# Fitting a helical minibinder to a phage protein

The target, a phage protein, presents a surface where aromatic rings and aliphatic side chains lie among glutamines, an arginine and exposed backbone. A binder has to shield the greasy parts from water while offering partners to the polar groups it buries along with them.

The target sequence, which may be one domain of the protein: MVIPGANLLRMAFGVIGTQIVRYRKFEQRVKNDQAQYVSMFGEPFDLAASVQRVRRDQYAQFNLEFQRNYVMIFANFDMVDLDRNMAGDQFLWTGRVFQLESQGSWFYQDGWGVCLAVDIGAAKLTDDGKPTF

The starting binder, 64 residues long: SRRFRRRARRILRRTKRAQKRYVKKSYSAAILLLFLKQLMEKAMEAGNEKAFDELAEVAEPYFN

The predicted pose of the binder on its target:
């Protein structure tokens, strides 16, 4: 069975444009020597995606926190673990770190996903000034 | 073209209505429809009728 919409979205994706984001998968949360939980991530990689800001007039409808900044990210990639209790994957966009909120995925049905993500702070910089994790 | 923009605005209204319905039915579908709506708006603004119509076809099953 052909996955509905996958080729059409890929074509529209190419016409509207994509961008490369630096992406890392959440793997686990571990306790450090100070009894604080820290998140552990896999090796970062480049992911072709479309990132679109959520307009403020949509926040109430989607029950989003007004003081935060949200985006949607679309990619042909399994961005959400269906059984995980918490969203954890992160990506860099516009010099900021965005963290996915677990809201569902069509990856196993349609070969792509669209997720909400929230800005959690400025990206670190490399020695030559490029955004990094 | 004025004809395309009128048709596109009608389809965008239908997409918005579907999005509102799906917020309670399927949050994932509502996010997809929001994404599609924003892409269709960009295609309309660029005058790209082919891209608009292809995106609209993806959204159409949600219109009823």
């Amino acid at each position: 069975m052909v996955i509905p919409g996958a080729n059409l979205l890929r074509m529209a994706f190419g016409v509207i444009g994509t961008q490369i984001v630096r992406y890392r998968k959440f793997e686990q949360r571990v306790k450090n020597d100070q009894a604080q939980y820290v998140s552990m991530f896999g090796e970062p990689f480049d992911l072709a995606a479309s990132v679109q800001r959520v307009r403020r007039d949509q926040y109430a409808q989607f029950n989003l926190e007004f003081q935060r900044n949200y985006v949607m990210i679309f990619a042909n990639f399994d961005m959400v673990d269906l059984d995980r209790n918490m969203a954890g994957d992160q990506f860099l966009w516009t010099g900021r770190v965005f963290q996915l909120e677990s809201q569902g995925s069509w990856f196993y049905q349609d070969g792509w996903g669209v997720c909400l993500a929230v800005d959690i702070g400025a990206a670190k910089l490399t020695d030559d000034g490029k955004p990094t994790f | 073209s004025r004809r395309f923009r009128r048709r596109a605005r009608r389809i965008l209204r239908r997409t918005k209505r579907a999005q509102k319905r799906y917020v309670k039915k399927s949050y994932s579908a509502a996010i997809l429809l929001l994404f599609l709506k924003q892409l269709m708006e960009k295609a309309m603004e660029a005058g790209n009728e082919k891209a608009f119509d292809e995106l609209a076809e993806v959204a159409e099953p949600y219109f009823n």

The binder's second helix supplies most of the starting interface. Its Y27, A30, I31 and L34 gather around target F62, its F35 meets target M72, F74 and V114, and its E41 forms a salt bridge with target R55. Helices 1 and 3 add further contacts.

Each mutant carries substitutions chosen by a script and is compared with the template, the best design so far. All structures and binding changes here are computed predictions, not measurements.

## 1. Y27→H, I31→T, A51→Q

Predicted affinity falls sharply with Y27→H, I31→T and A51→Q. In the template, binder Y27 hydrogen-bonds to the backbone of target F62, and binder I31 rests against target F62, M72 and L116. The mutant cannot be placed reliably, but smaller, more polar side chains probably cover this hydrophobic patch poorly. Binder A51 has only a glancing contact to lose.

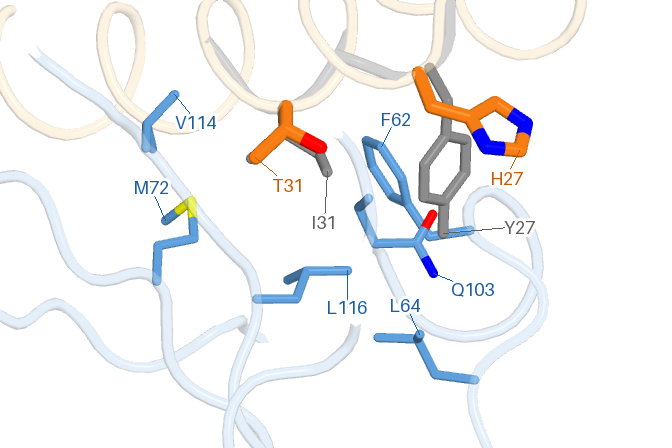
I31→T and Y27→H, laid onto the template's pose near target F62, M72 and L116, with old side chains gray, new ones orange and target residues blue. Throughout, dashed lines are the polar contacts of just the one model drawn; the text follows the consensus of the predictions, so the two can differ.

## 2. Q19→S, F35→Y, L39→P

The combination of Q19→S, F35→Y and L39→P scores far below the template. Its binding geometry is uncertain, and each change is suspect. Serine may be too short for binder Q19's hydrogen bonds to target Q58 and Q61, tyrosine brings a hydroxyl into a largely nonpolar pocket, and proline tends to break helices.

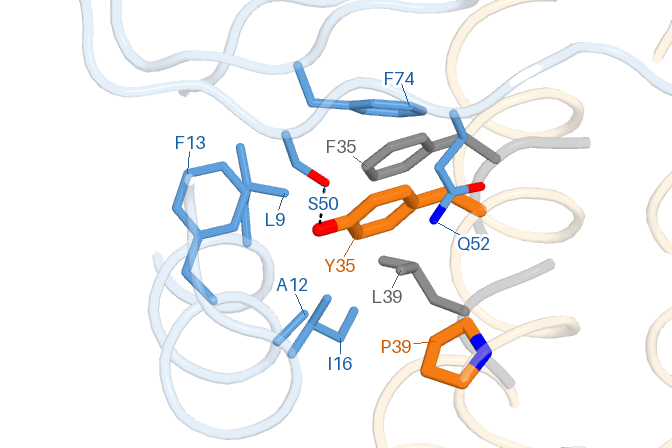
F35→Y and L39→P beside target I16, Q52 and F74.

## 3. F35→Q, K37→T

Together, F35→Q and K37→T are predicted to impair binding. Removing binder K37 should ease repulsion from target R55, but glutamine gives up the ring that sits against target M72, F74 and V114. That loss plausibly dominates, though there is no dependable structure to confirm it.

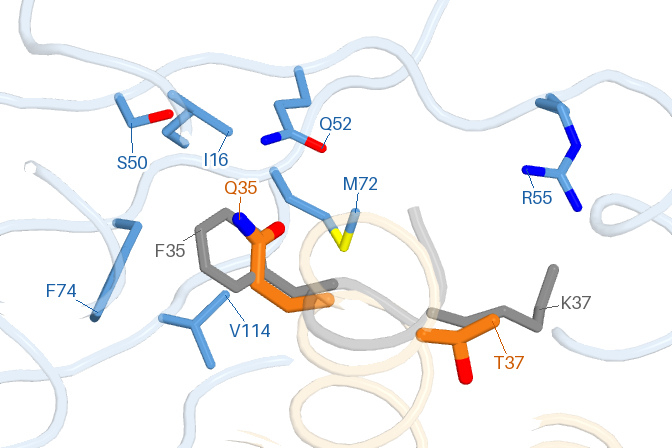
F35→Q and K37→T with target R55, M72, F74 and V114.

## 4. A29→V, L32→F, P61→Q

Computed binding goes up with A29→V, L32→F and P61→Q, and this mutant becomes the template. Binder V29 and F32 both reach target F107, and F32 also meets target L8 while keeping W112 and leaving W106. Binder Q61 only grazes target M1, although replacing proline may steady helix 3. Elsewhere, binder Q38 gains a hydrogen bond to target Q52. Fuller hydrophobic coverage is a likely contributor, but no single substitution can take the credit.

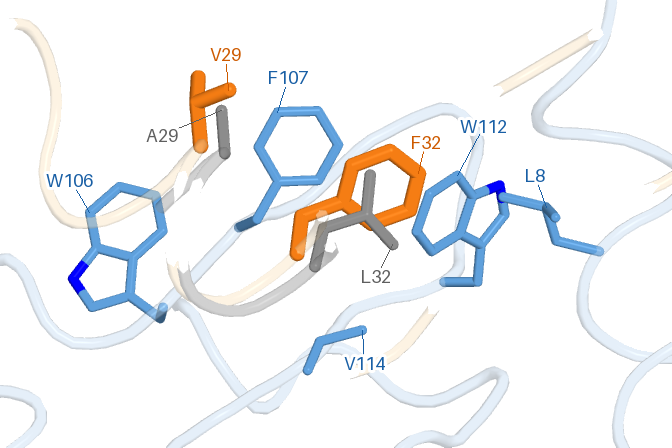
L32→F and A29→V among target L8, W106, F107 and W112.

## 5. S28→A, L34→A, L39→F

S28→A, L34→A and L39→F are expected to reduce affinity greatly. Binder L34 normally covers target Q58, F62 and M72, a span that alanine can hardly match. Binder L39 fits against target A12, V15 and I16, where a rigid ring may be too bulky. Both readings are tentative, since the mutant finds no clear binding position.

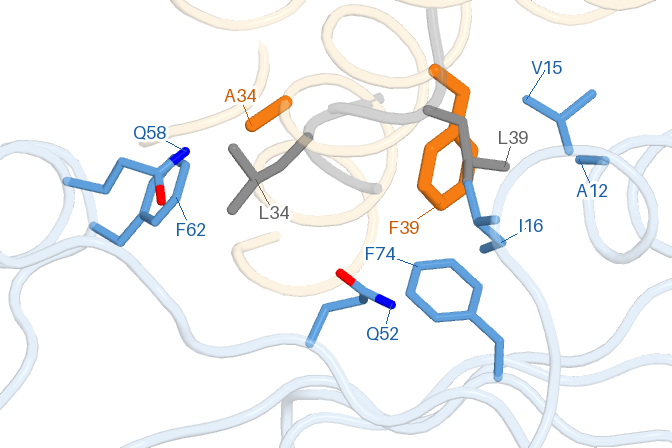
L39→F and L34→A near target A12, V15, I16 and F62.

## 6. V29→F, F32→I, E57→F

With V29→F, F32→I and E57→F, predicted affinity falls steeply. Binder V29 and F32 share target F107 in the template, while binder E57 has no lasting partner. Moving the ring from position 32 to 29 may spoil that fit, but the new contacts are unresolved.

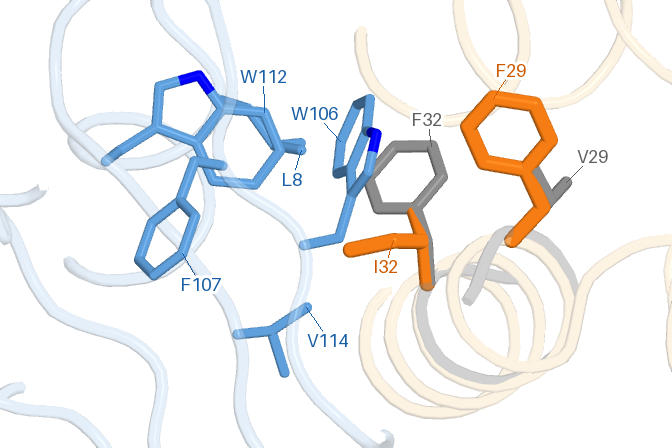
F32→I and V29→F beside target L8, F107 and W112.

## 7. S28→W, I31→V, Q38→V

The mutant carrying S28→W, I31→V and Q38→V scores far below the template. No trustworthy complex emerges, so the old contacts are the only guide. Binder S28 lies close enough to target G104 for their backbones to hydrogen-bond, probably leaving little room for tryptophan. Valine at 38 cannot reproduce glutamine's bonds to target Q52 and the R53 backbone, and valine at 31 offers less hydrophobic surface.

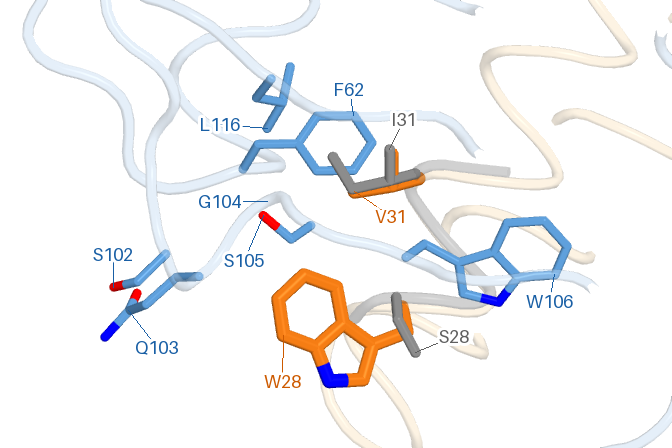
I31→V and S28→W near target F62, G104, W106 and L116.

## 8. K37→Q, L39→I, E54→I

K37→Q, L39→I and E54→I leave computed binding about level, so the template stays. Binder I39 retains target V15 and I16, and binder I54 leans on target M11 as glutamate does. The like-charge pairing with target R55 disappears, but so do binder Q38's bond to target Q52 and binder K42's contact with target I16. Small gains and losses may cancel.

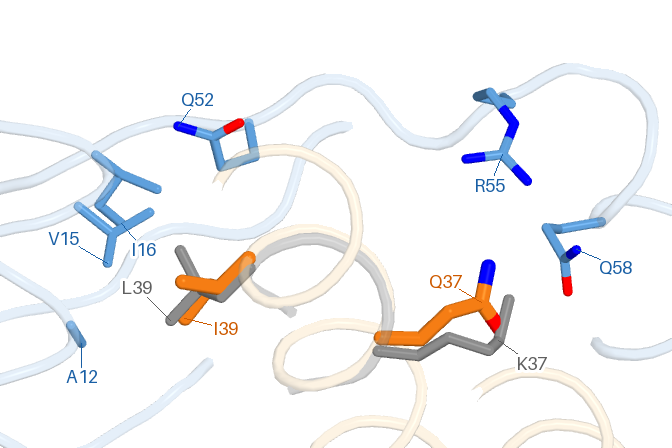
L39→I and K37→Q with target V15, I16, R55 and Q58.

## 9. Q19→M, F32→L, K37→Y

Q19→M, F32→L and K37→Y are predicted to improve binding, and all three are carried forward. Binder M19 stays against target F62 but gives up the hydrogen bonds to target Q58 and Q61. The restored L32 settles on target W106 and V114, while Y37 just brushes target R55. Binder S28 and Q38 gain bonds to the target backbone at S105 and R55, respectively. A greasier neighbor for target F62 and less charge repulsion could both contribute.

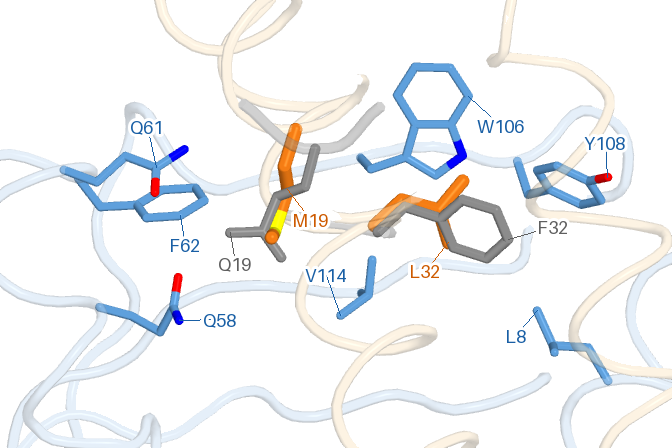
F32→L and Q19→M near target Q58, F62, W106 and V114.

## 10. V23→L, Y27→F, V29→K

Computed binding goes down with V23→L, Y27→F and V29→K. Binder L23 keeps valine's partners. F27 preserves the ring contacts but lacks the hydroxyl that bonds to the backbone of target F62, and K29 lets go of target W106. Either loss could account for the decline.

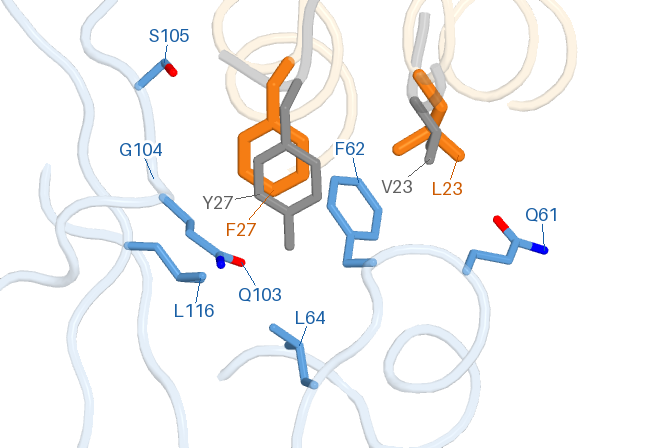
Y27→F and V23→L beside target Q61, F62 and Q103.

## 11. V29→M, A30→M

V29→M and A30→M are expected to reduce affinity substantially. In the template, these short binder side chains touch target W106 and F62, respectively. The mutant's placement is unclear, but long methionines might prop helix 2 away from the surface.

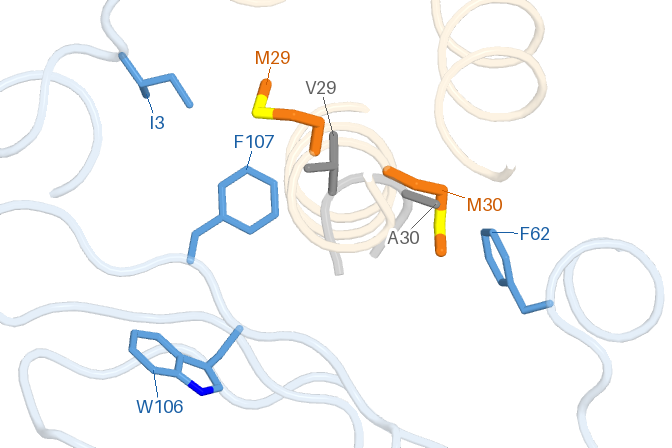
A30→M and V29→M with target F62, W106 and F107.

## 12. V23→L, L32→R, L55→I

Predicted affinity hardly moves with V23→L, L32→R and L55→I, and they are not kept. Binder R32 forms a salt bridge with target D110 and both lies against target W112 and bonds to its backbone. Binder I55 adds target L8. Meanwhile, binder S28 loses its bond to target S105, and binder Y27 and L34 lose some packing, which may offset the attractive new interactions.

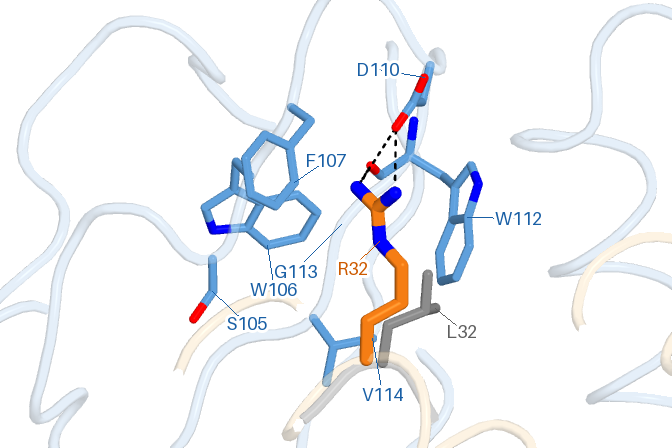
L32→R among target W106, D110 and W112.

## 13. I31→L, Y37→K, A46→R

A mutant with I31→L, Y37→K and A46→R scores about the same as the template, which remains in place. Binder L31 keeps target M72, V114 and L116 but leaves F62, and binder R46 bonds to the backbone of target V15. Lysine returns to position 37 without a steady contact, so repulsion from target R55 is apparently not inevitable.

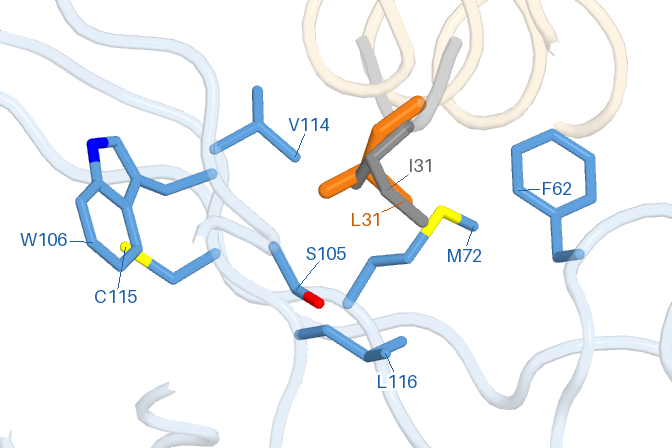
I31→L near target F62, M72, V114 and L116.

## 14. A30→G, Y62→F

Predicted affinity rises with A30→G and Y62→F, giving a new template. Binder Y62 only skims target W106 and Y108, whereas phenylalanine lies against target M1 and I3, a nonpolar setting that should suit a ring without a hydroxyl. Glycine at 30 nearly loses touch with target F62 but may let the helices settle differently: binder K20 now reaches target Q61, and binder S28 reaches target F107. The two effects cannot be separated here.

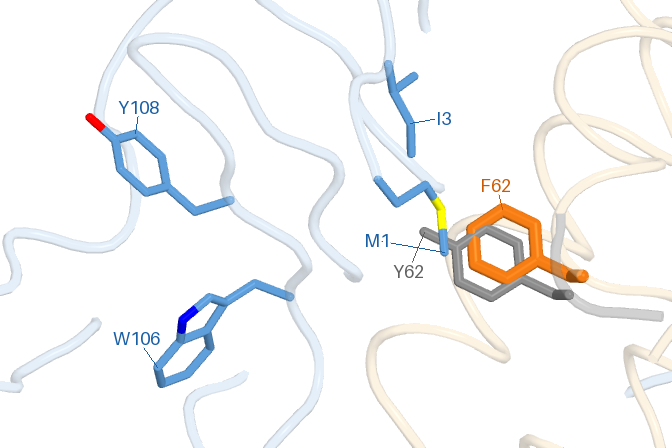
Y62→F with target M1, I3, W106 and Y108.

## 15. M19→Q, G30→A

The reversions M19→Q and G30→A are predicted to impair binding. Binder Q19 recovers its hydrogen bonds to target Q58 and Q61, and A30 again meets target F62, yet the newly acquired contacts of binder K20 and S28 vanish. Extra hydrogen bonds need not pay, perhaps because water satisfies these groups equally well. Since binder F62 is unchanged, M19, G30 or both must matter to the prediction.

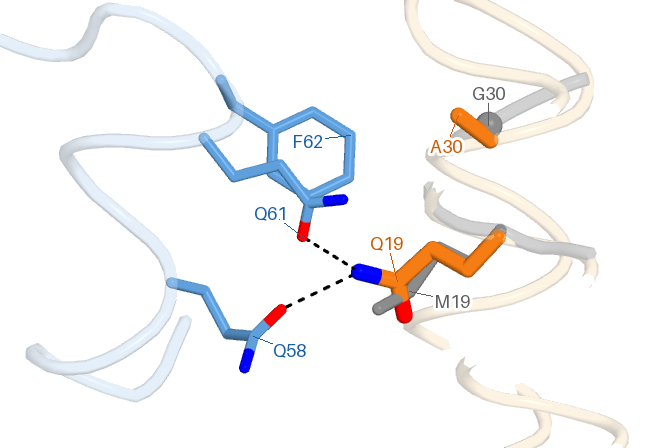
M19→Q and G30→A beside target Q58, Q61 and F62.

## 16. Y27→I, S28→V, L39→G

Y27→I, S28→V and L39→G send computed binding down sharply. The mutant has no well-defined fit, and there are several possible causes. Isoleucine lacks the ring and hydroxyl that engage target F62, branched valine may crowd target G104 and W106, and glycine removes the side chain covering target A12, V15 and I16.

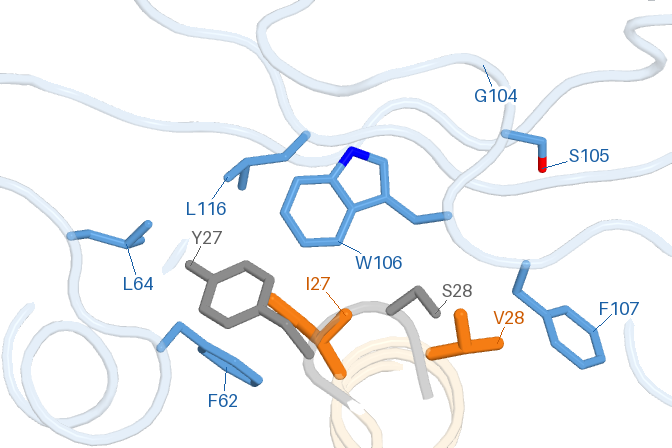
Y27→I and S28→V near target F62, G104 and W106.

## 17. S28→M, Q61→F

With S28→M and Q61→F, the binder scores far below the template. Binder M28 still touches target W106 and F107, but serine's hydrogen bonds to the target backbone at G104 and W106 are gone, and binder V29 loses target F107. Binder F61 finds target P4. The broken bonds are the likelier cause, though the substitutions are not tested apart.

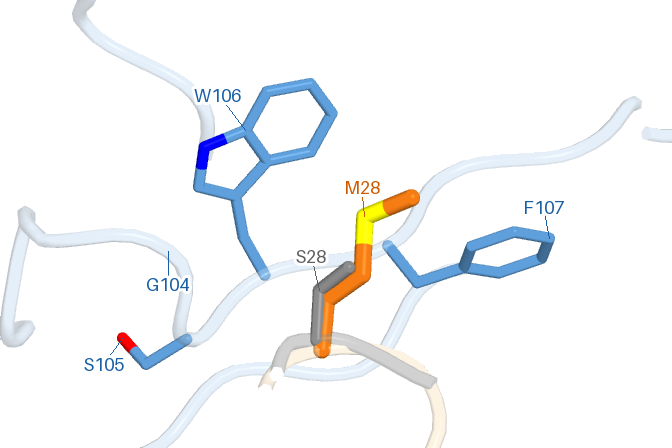
S28→M alongside target G104, S105, W106 and F107.

## 18. M19→Y, L39→D, K42→W

Predicted affinity falls a long way with M19→Y, L39→D and K42→W. Aspartate would put a charge against nonpolar target A12, V15 and I16, which is usually costly. The large rings at binder positions 19 and 42 may also crowd target F62 and I16, but the modelled complex is too uncertain to tell.

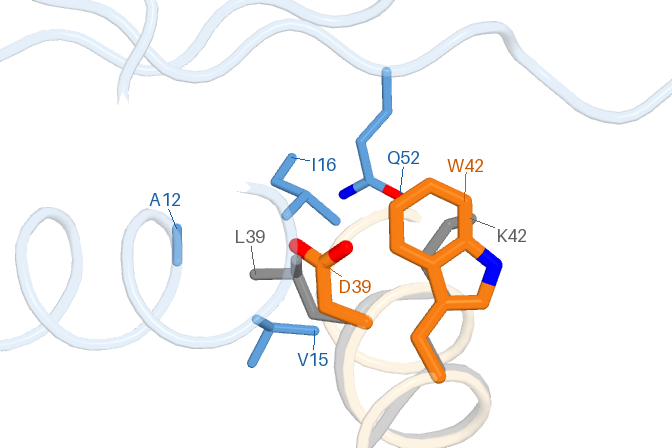
L39→D and K42→W, laid onto the template's pose near target A12, V15, I16 and Q52.

## 19. L34→V, L39→F, F62→Y

L34→V, L39→F and F62→Y are predicted to impair binding severely. Valine shortens a side chain that spans target V54, Q58, F62 and M72, and tyrosine adds a hydroxyl to the ring beside target M1 and I3. As in mutant 5, shrinking position 34 while enlarging 39 yields no reliable arrangement, suggesting that shape matters as well as hydrophobicity.

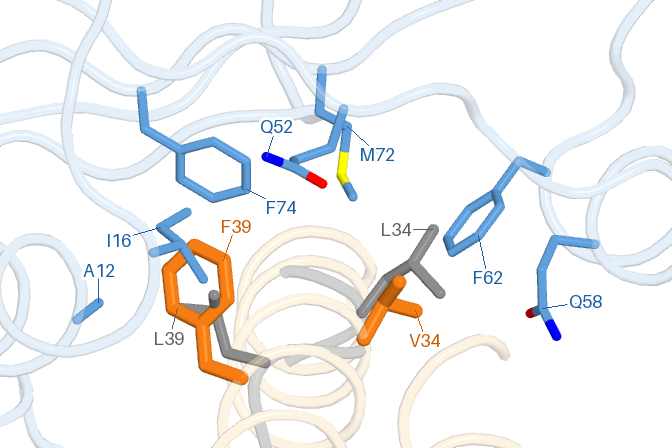
L39→F and L34→V with target A12, I16, F62 and M72.

## The resulting design

The best design is mutant 14: SRRFRRRARRILRRTKRAMKRYVKKSYSVGILLLFLYQLMEKAMEAGNEKAFDELAEVAEQFFN

It scores far above the start and has a confidently predicted interface. It carries Q19→M, A29→V, A30→G, K37→Y, P61→Q and Y62→F, with position 32 back at leucine.

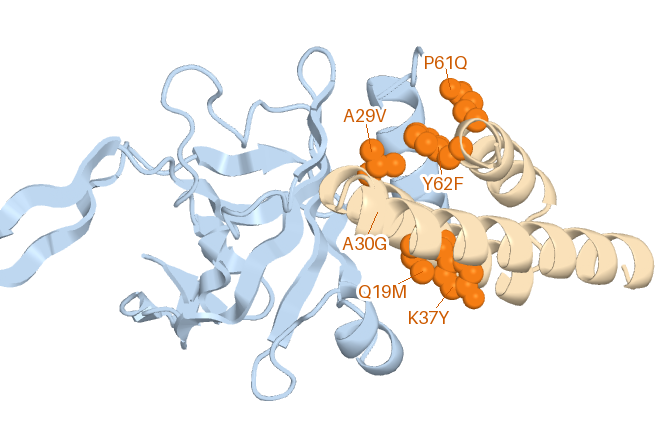
The final complex, with the target pale blue, the binder pale orange and side chains that differ from the start as orange spheres.

## What this target wants from a binder

The predictions favor a hydrophobic stripe on binder helix 2: isoleucine or leucine at 31, leucine at 34, phenylalanine at 35 against target M72 and F74, and leucine or isoleucine at 39 against target V15 and I16. Position 32 is more permissive, accommodating leucine, phenylalanine or arginine.

Around that stripe, they favor polar groups that grip the target's backbone, supplied by binder Y27, S28 and Q38. Binder E41 keeps its salt bridge to target R55, though its value is untested. At the edges, the preferred combination is methionine at 19, valine at 29, glycine at 30 and phenylalanine at 62.

Most substitutions come in groups, so the warnings are inferences. The predictions argue against bulk at binder positions 28 to 30, against smaller or more polar residues at 31, 34 and 35, and against losing the hydrogen-bonding groups at 27 and 38. At position 39, they disfavor a ring, a charge, glycine or proline.